Shaping a minibinder against a transcobalamin-like domain

The target is a transcobalamin-like C-terminal domain-containing protein from Aerococcus. Its binding site spans strands and neighbouring loops, mixing aromatic and charged side chains.

Target sequence: MKKGLWKFFLGLLMIAGLGACQQNVKPQEDLTIQVYVDGKLLEDKSLPKEEVIGETLLDVMADHYELETDGHYIQAINGYREDPLAKRWWRYELNQESSDIPLDQVQIERGDQVVWKLDKIS

Starting binder, a helical chain of 71 residues: MRRRRRIEEYRRRHPFLYRLAKAYLYAKKTGQGEEYLAYIIEVARKYFSERAAEILEEIVEEFEEAEAAAQ

In silico complex, binder last:
Amino acid sequence: MKKGLWKFFLGLLMIAGLGACQQNVKPQEDLTIQVYVDGKLLEDKSLPKEEVIGETLLDVMADHYELETDGHYIQAINGYREDPLAKRWWRYELNQESSDIPLDQVQIERGDQVVWKLDKIS
Amino acid sequence: MRRRRRIEEYRRRHPFLYRLAKAYLYAKKTGQGEEYLAYIIEVARKYFSERAAEILEEIVEEFEEAEAAAQ
């Protein structure tokens, strides 16, 4: 066993103190939403499936973030606005795939993963 | 009227591609149209697919026809 791994195991014991407060996290049934701006993770939410199943992605986003939207897509999240002429765009991935499904037509399913990204696309 | 309906359908079915095409129209007014068109086609192809790039070209054509009809 490498010595660096031993020190890592000691760090795991310190983190295990946090794990002693563990709950039995259900396997990936909650909706996760991450929001990146310029490669930095600014928002990371996990929402219970019971609160979001059957809702549209538009409604869920509107309930949890400050939005500028046209009803099908989002132009600003929490004051971070896209700038198309500067080639800065909001886009999202649904379950690790780039998506152009209008937000009012995405019905949340168990374990959905949504990642929003604002950055310059060159 | 038929053109407006097609444009609205693109907005509802392909909102990001629609917004790329709309930004291109503004870039044209500032003299950057050809550069911006090449850019948005590359974005559609790179982030989605060749089919997405084809759809974007259709949307751009609809917008350009609408501009020509308004003149």

All structures and outcomes here come from computer prediction, not experiment. Residues mentioned with numbers of 70 or above belong to the target, and all others to the binder. Initially, binder helix 2 lies against target Tyr73, Trp89 and Asp100, while helix 3 reaches Lys87, Arg91 and Ile121. The starting design is the first running best.

Round 1 tries L17F in helix 2, where Leu17 makes a backbone hydrogen bond to target Asp100. Compared with the running best, the variant shows a predicted loss of affinity. Phe17 rests against Asp100 without that bond, and a nonpolar ring may be a poor neighbour for a carboxylate.

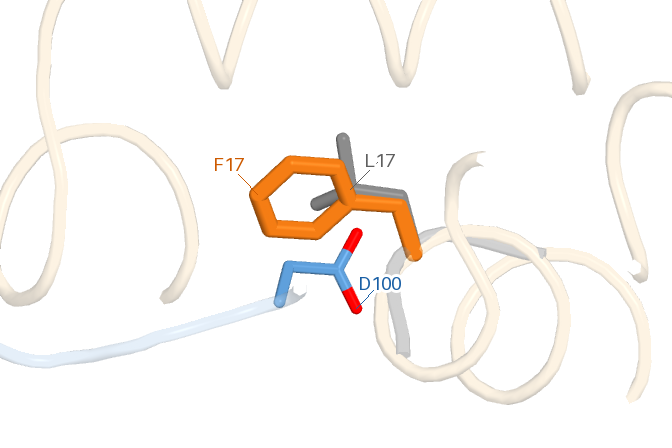
L17F beside target Asp100, with the old side chain gray, the new one orange and target residues blue. Here and below, any dashes link polar atoms that lie close in one sampled model; the text counts only contacts that most of the models share.

Round 2 combines L20F, A23G and Y39W. Leu20 and Ala23 touch target Trp89. Tyr39, in helix 3, lies against Lys87, Ile121 and Ser122 and hydrogen-bonds to Trp89 and the Ile121 backbone. These swaps are expected to lower affinity sharply. No reliable binding arrangement emerges. Losing Tyr39's bonds is a plausible cause, though not isolated here.

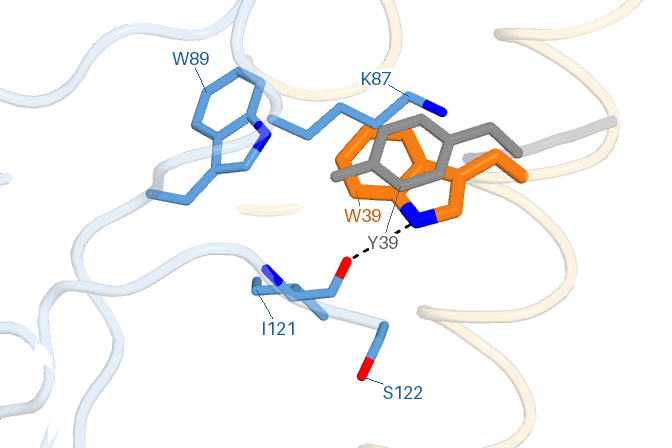
Y39W with target Lys87, Trp89, Ile121 and Ser122.

Round 3 makes Y36W, Y39Q and F48L in helix 3. Tyr36 hydrogen-bonds to the target's Pro84 backbone, Tyr39 bridges Trp89 and Ile121, and Phe48 covers Ser98, Ser99 and Asp100. The computed outcome is strongly negative for binding. Trp36 touches Leu85, Lys87 and Trp89, Gln39 only hydrogen-bonds to Lys87, and Leu48 keeps the old partners. The new contacts apparently cannot replace the tyrosines' bonds.

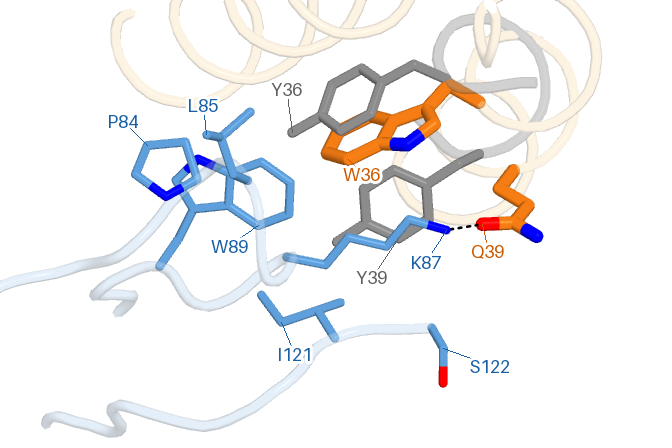
Y36W and Y39Q with target Pro84, Leu85, Lys87, Trp89, Ile121 and Ser122.

Round 4 tests L20M, at a helix 2 position facing target Trp89. The binding outlook is likely positive, and this becomes the running best. Met20 also touches Trp89, while Pro15 and Phe16 lose contacts with Asp100, and Ala23 eases away from Trp89. The contacts do not explain the gain, but flexible, nonpolar methionine may fit the indole ring better.

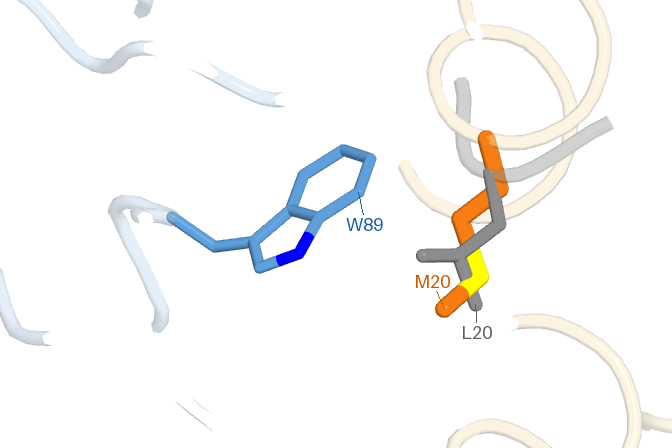
L20M beside target Trp89.

Round 5 brings H14F, Y36F and E65A. His14 and Glu65 have no lasting target contact, whereas Tyr36 bonds to the Pro84 backbone. The variant is predicted to be a worse binder than the running best. Phe14 grazes Asp100, Ala65 stays clear, and Phe36 touches Pro84, Leu85 and Trp89. Despite hydrogen bonds gained elsewhere, the missing hydroxyl at 36 may matter.

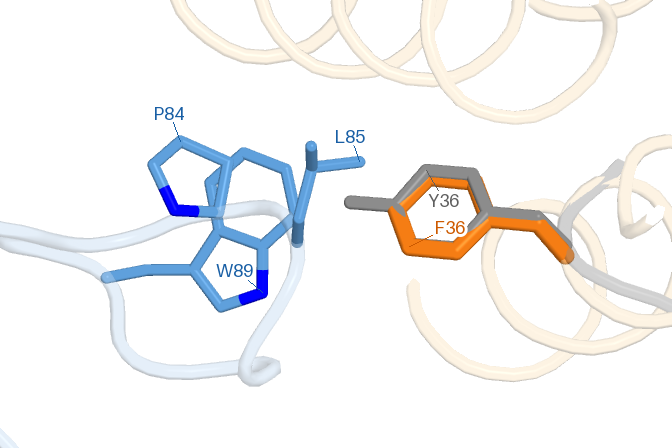
Y36F with target Pro84, Leu85 and Trp89.

Round 6 tries R12E in helix 1, where Arg12 leans on target His72. The sequence is modelled to bind about as tightly as before, and the running best stays. Glu12 keeps the contact, suggesting that charge matters little here.

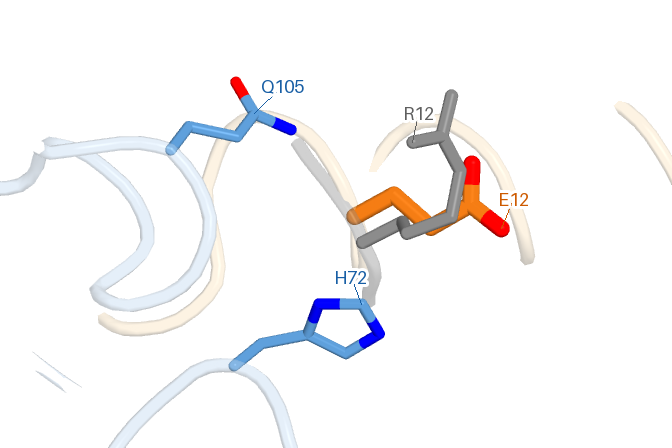
R12E with target His72 and Gln105.

Round 7 combines R11H, A23N and Y47F. Arg11 hydrogen-bonds to the target's Asp70 backbone, Ala23 skims Pro84, Leu85 and Trp89, and Tyr47 touches Ile121. Against the running best, predicted affinity is essentially unchanged, and the swaps are not kept. His11 bonds to Asp70 and touches His72, Asn23 meets Pro84, and Phe47 contacts Arg91 and Ile121. These positions seem tolerant, although opposing effects could cancel.

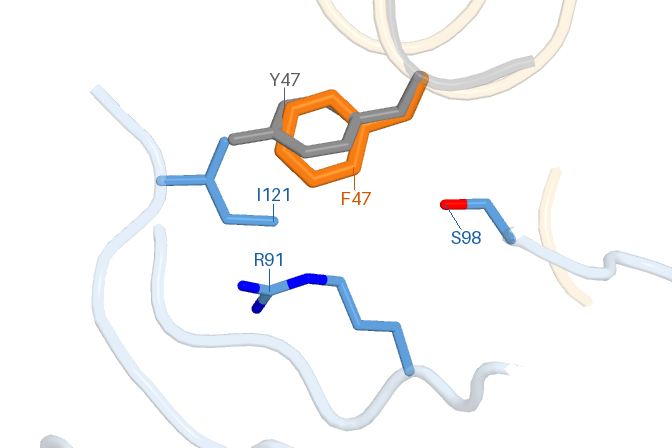
Y47F with target Arg91, Ser98 and Ile121.

Round 8 makes Y36W, I40V and F48H. Tyr36 bonds to the Pro84 backbone, Ile40 has no regular target partner, and Phe48 covers Ser98 through Asp100. The swaps are expected to reduce affinity greatly. Trp36 touches Leu85 and Lys87 without the bond, Val40 stays clear, and the smaller, more polar His48 only brushes Ser98. The changes at 36 and 48 could both contribute.

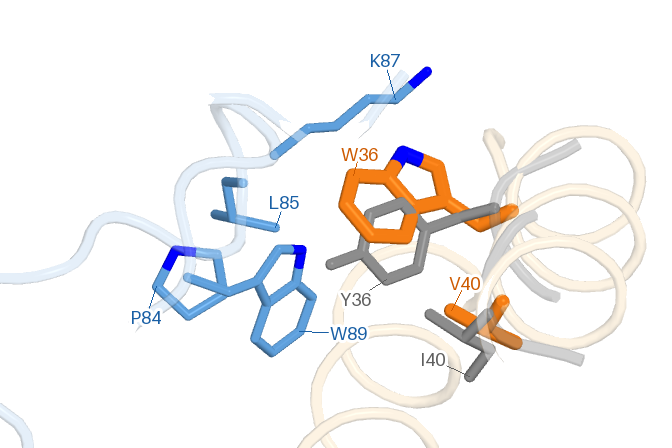
Y36W and I40V with target Pro84, Leu85, Lys87 and Trp89.

Round 9 tests V60A in helix 4, where Val60 makes no persistent target contact. The computed result is negative for binding. Ala60 makes none either, and Phe16 and Tyr47 actually gain contacts, so the interface offers no explanation. The smaller side chain might loosen the binder's own fold.

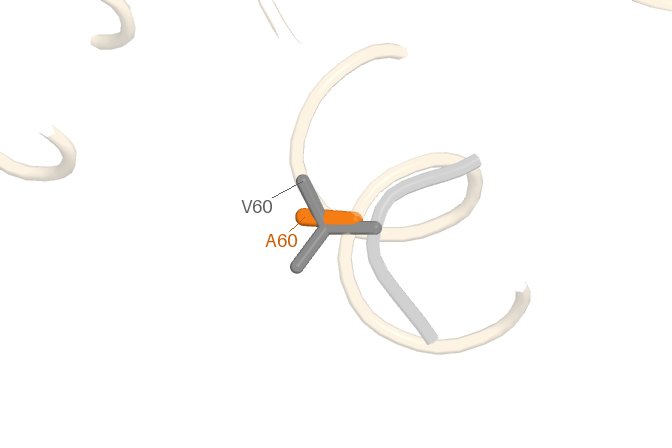
V60A, with no target residue near enough to draw.

Round 10 brings P15H, R19W and F48R. Pro15, in a loop, nestles against target His72, Tyr73 and Pro102. Arg19 touches Tyr73, Gln75 and Trp89 and forms a salt bridge with Glu82, while Phe48 covers Ser98 through Asp100. The binding outlook is likely very negative. The model finds no dependable placement, perhaps because a rigid loop residue, a charge pair and an aromatic contact go together.

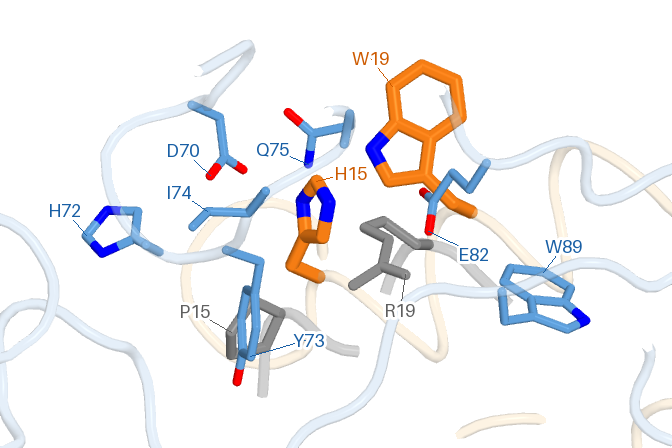
P15H and R19W with target Asp70, His72, Tyr73, Ile74, Gln75, Glu82 and Trp89.

Round 11 combines R11Y, F16W and L17Y. Arg11 bonds to the Asp70 backbone, Phe16 sits against Tyr73, Trp89 and Arg91, and Leu17 grazes Asp100. The variant is predicted to be a much worse binder. Tyr11 only skims Asp100, Trp16 just reaches Tyr73 and Trp90, and Tyr17 has no stable partner. Arg12 and Pro15 also lose contacts, so the bulky rings may unseat this end of the binder.

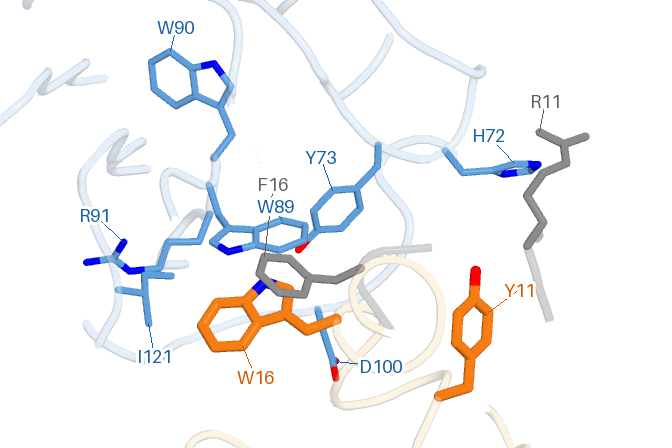
F16W and R11Y with target His72, Tyr73, Trp89, Trp90, Arg91, Asp100 and Ile121.

Round 12 makes L17E, A44G and Y47L. Leu17 grazes target Asp100, Ala44 has no consistent target contact, and Tyr47 touches Ile121. The sequence is modelled to bind more tightly and becomes the running best, with all three swaps joining Met20. Leu47 lies against Arg91 and Ser98, Gly44 stays clear, and Glu17 sits near the like-charged Asp100, normally a penalty. Leucine may fit well enough to compensate, but no swap can be credited alone.

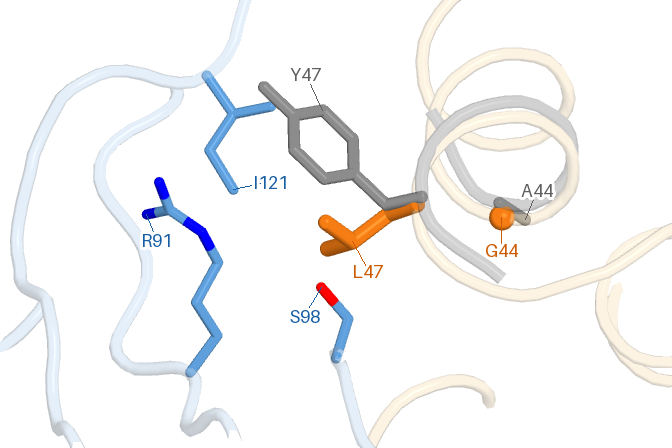
Y47L and A44G with target Arg91, Ser98 and Ile121.

Round 13 tries R19G, Y26F and Y39W. Arg19 touches Tyr73 and Trp89, pairs with Glu82 and bonds to the Trp90 backbone. Tyr26 rests on Leu85, and Tyr39 bridges Trp89 and Ile121. Relative to the running best, the variant shows a large predicted loss of affinity. Its position on the target is uncertain, plausibly because two richly connected side chains are replaced at once.

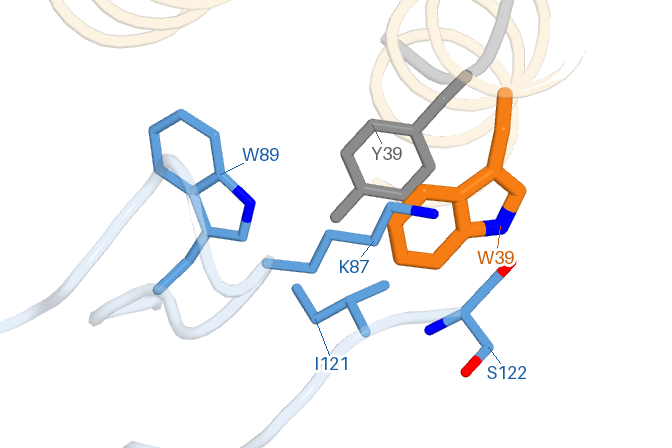
Y39W, overlaid on the earlier design's pose, with target Lys87, Trp89, Ile121 and Ser122.

Round 14 tests M20Q, where Met20 lies against target Trp89. The swap is expected to lower affinity steeply. Gln20 still touches Trp89, though Leu47 loses Arg91. Glutamine resembles methionine in length, so the likely problem is a polar amide against a nonpolar ring face.

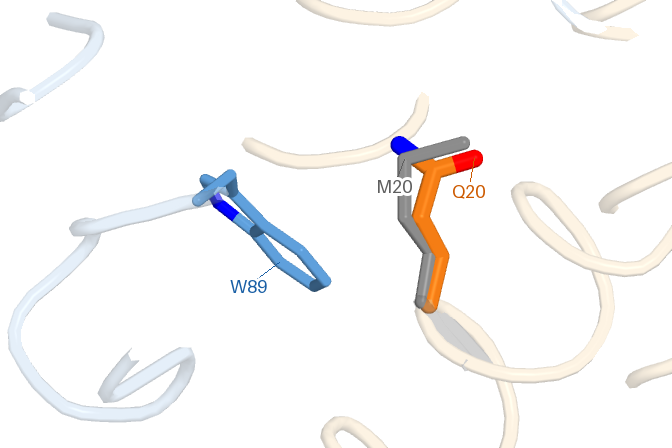
M20Q beside target Trp89.

Round 15 makes Y39R. Tyr39 still contacts Lys87, Ile121 and Ser122, with hydrogen bonds to Trp89 and the Ile121 backbone. The computed outcome is heavily negative for binding, and no trustworthy complex emerges. This swap isolates position 39. Like tryptophan and glutamine earlier, arginine probably cannot reproduce tyrosine's ring and precisely placed hydroxyl.

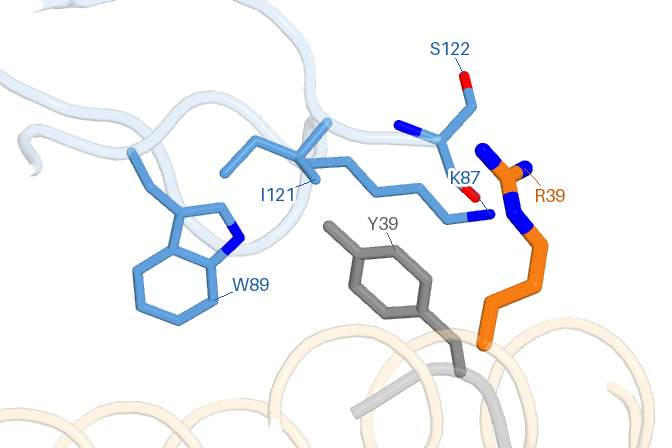
Y39R, overlaid on the earlier design's pose, with target Lys87, Trp89, Ile121 and Ser122.

Round 16 tries A27L in helix 2, where Ala27 lightly touches target Leu85. The binding outlook is likely very negative. Leu27 makes fuller contact with Leu85, which does not explain the loss, although the added bulk may crowd a close fit.

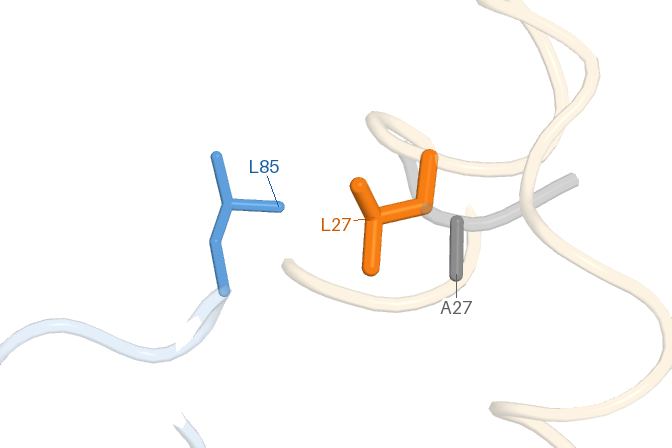
A27L beside target Leu85.

The overall best is the round 12 design, carrying L17E, L20M, A44G and Y47L. It is predicted to bind far better than the start, with a confidently modelled interface.

Final sequence: MRRRRRIEEYRRRHPFEYRMAKAYLYAKKTGQGEEYLAYIIEVGRKLFSERAAEILEEIVEEFEEAEAAAQ

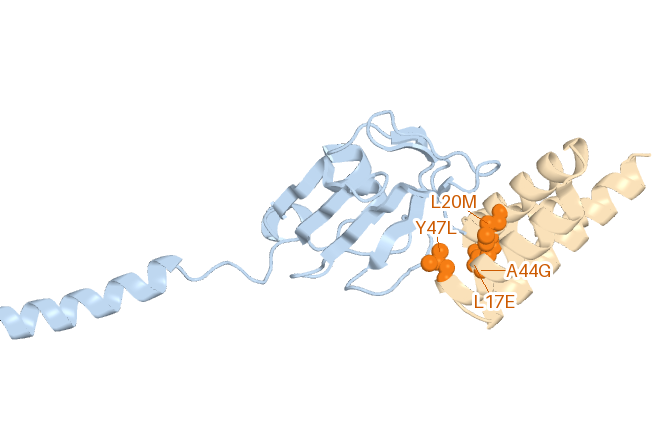
The whole final complex, with the target pale blue, the binder pale orange and side chains that differ from the start as orange spheres.

The predictions favor a binder built around target Trp89, with phenylalanine at 16, flexible nonpolar methionine at 20 and tyrosine at 39, which also bonds to the Ile121 backbone. They favor keeping Pro15 against His72 and Tyr73, Arg19 paired with Glu82, Tyr36 bonded to the Pro84 backbone, and Phe48 over Ser98 through Asp100, although these four, like Phe16, are changed only in combinations. Position 12 tolerates charge reversal, and Leu47 is favored in company with Glu17 and Gly44. The predictions argue against replacing Tyr39, a polar amide at 20, an aromatic ring at 17, extra bulk at 27, and trimming Val60, even though it lies outside the interface.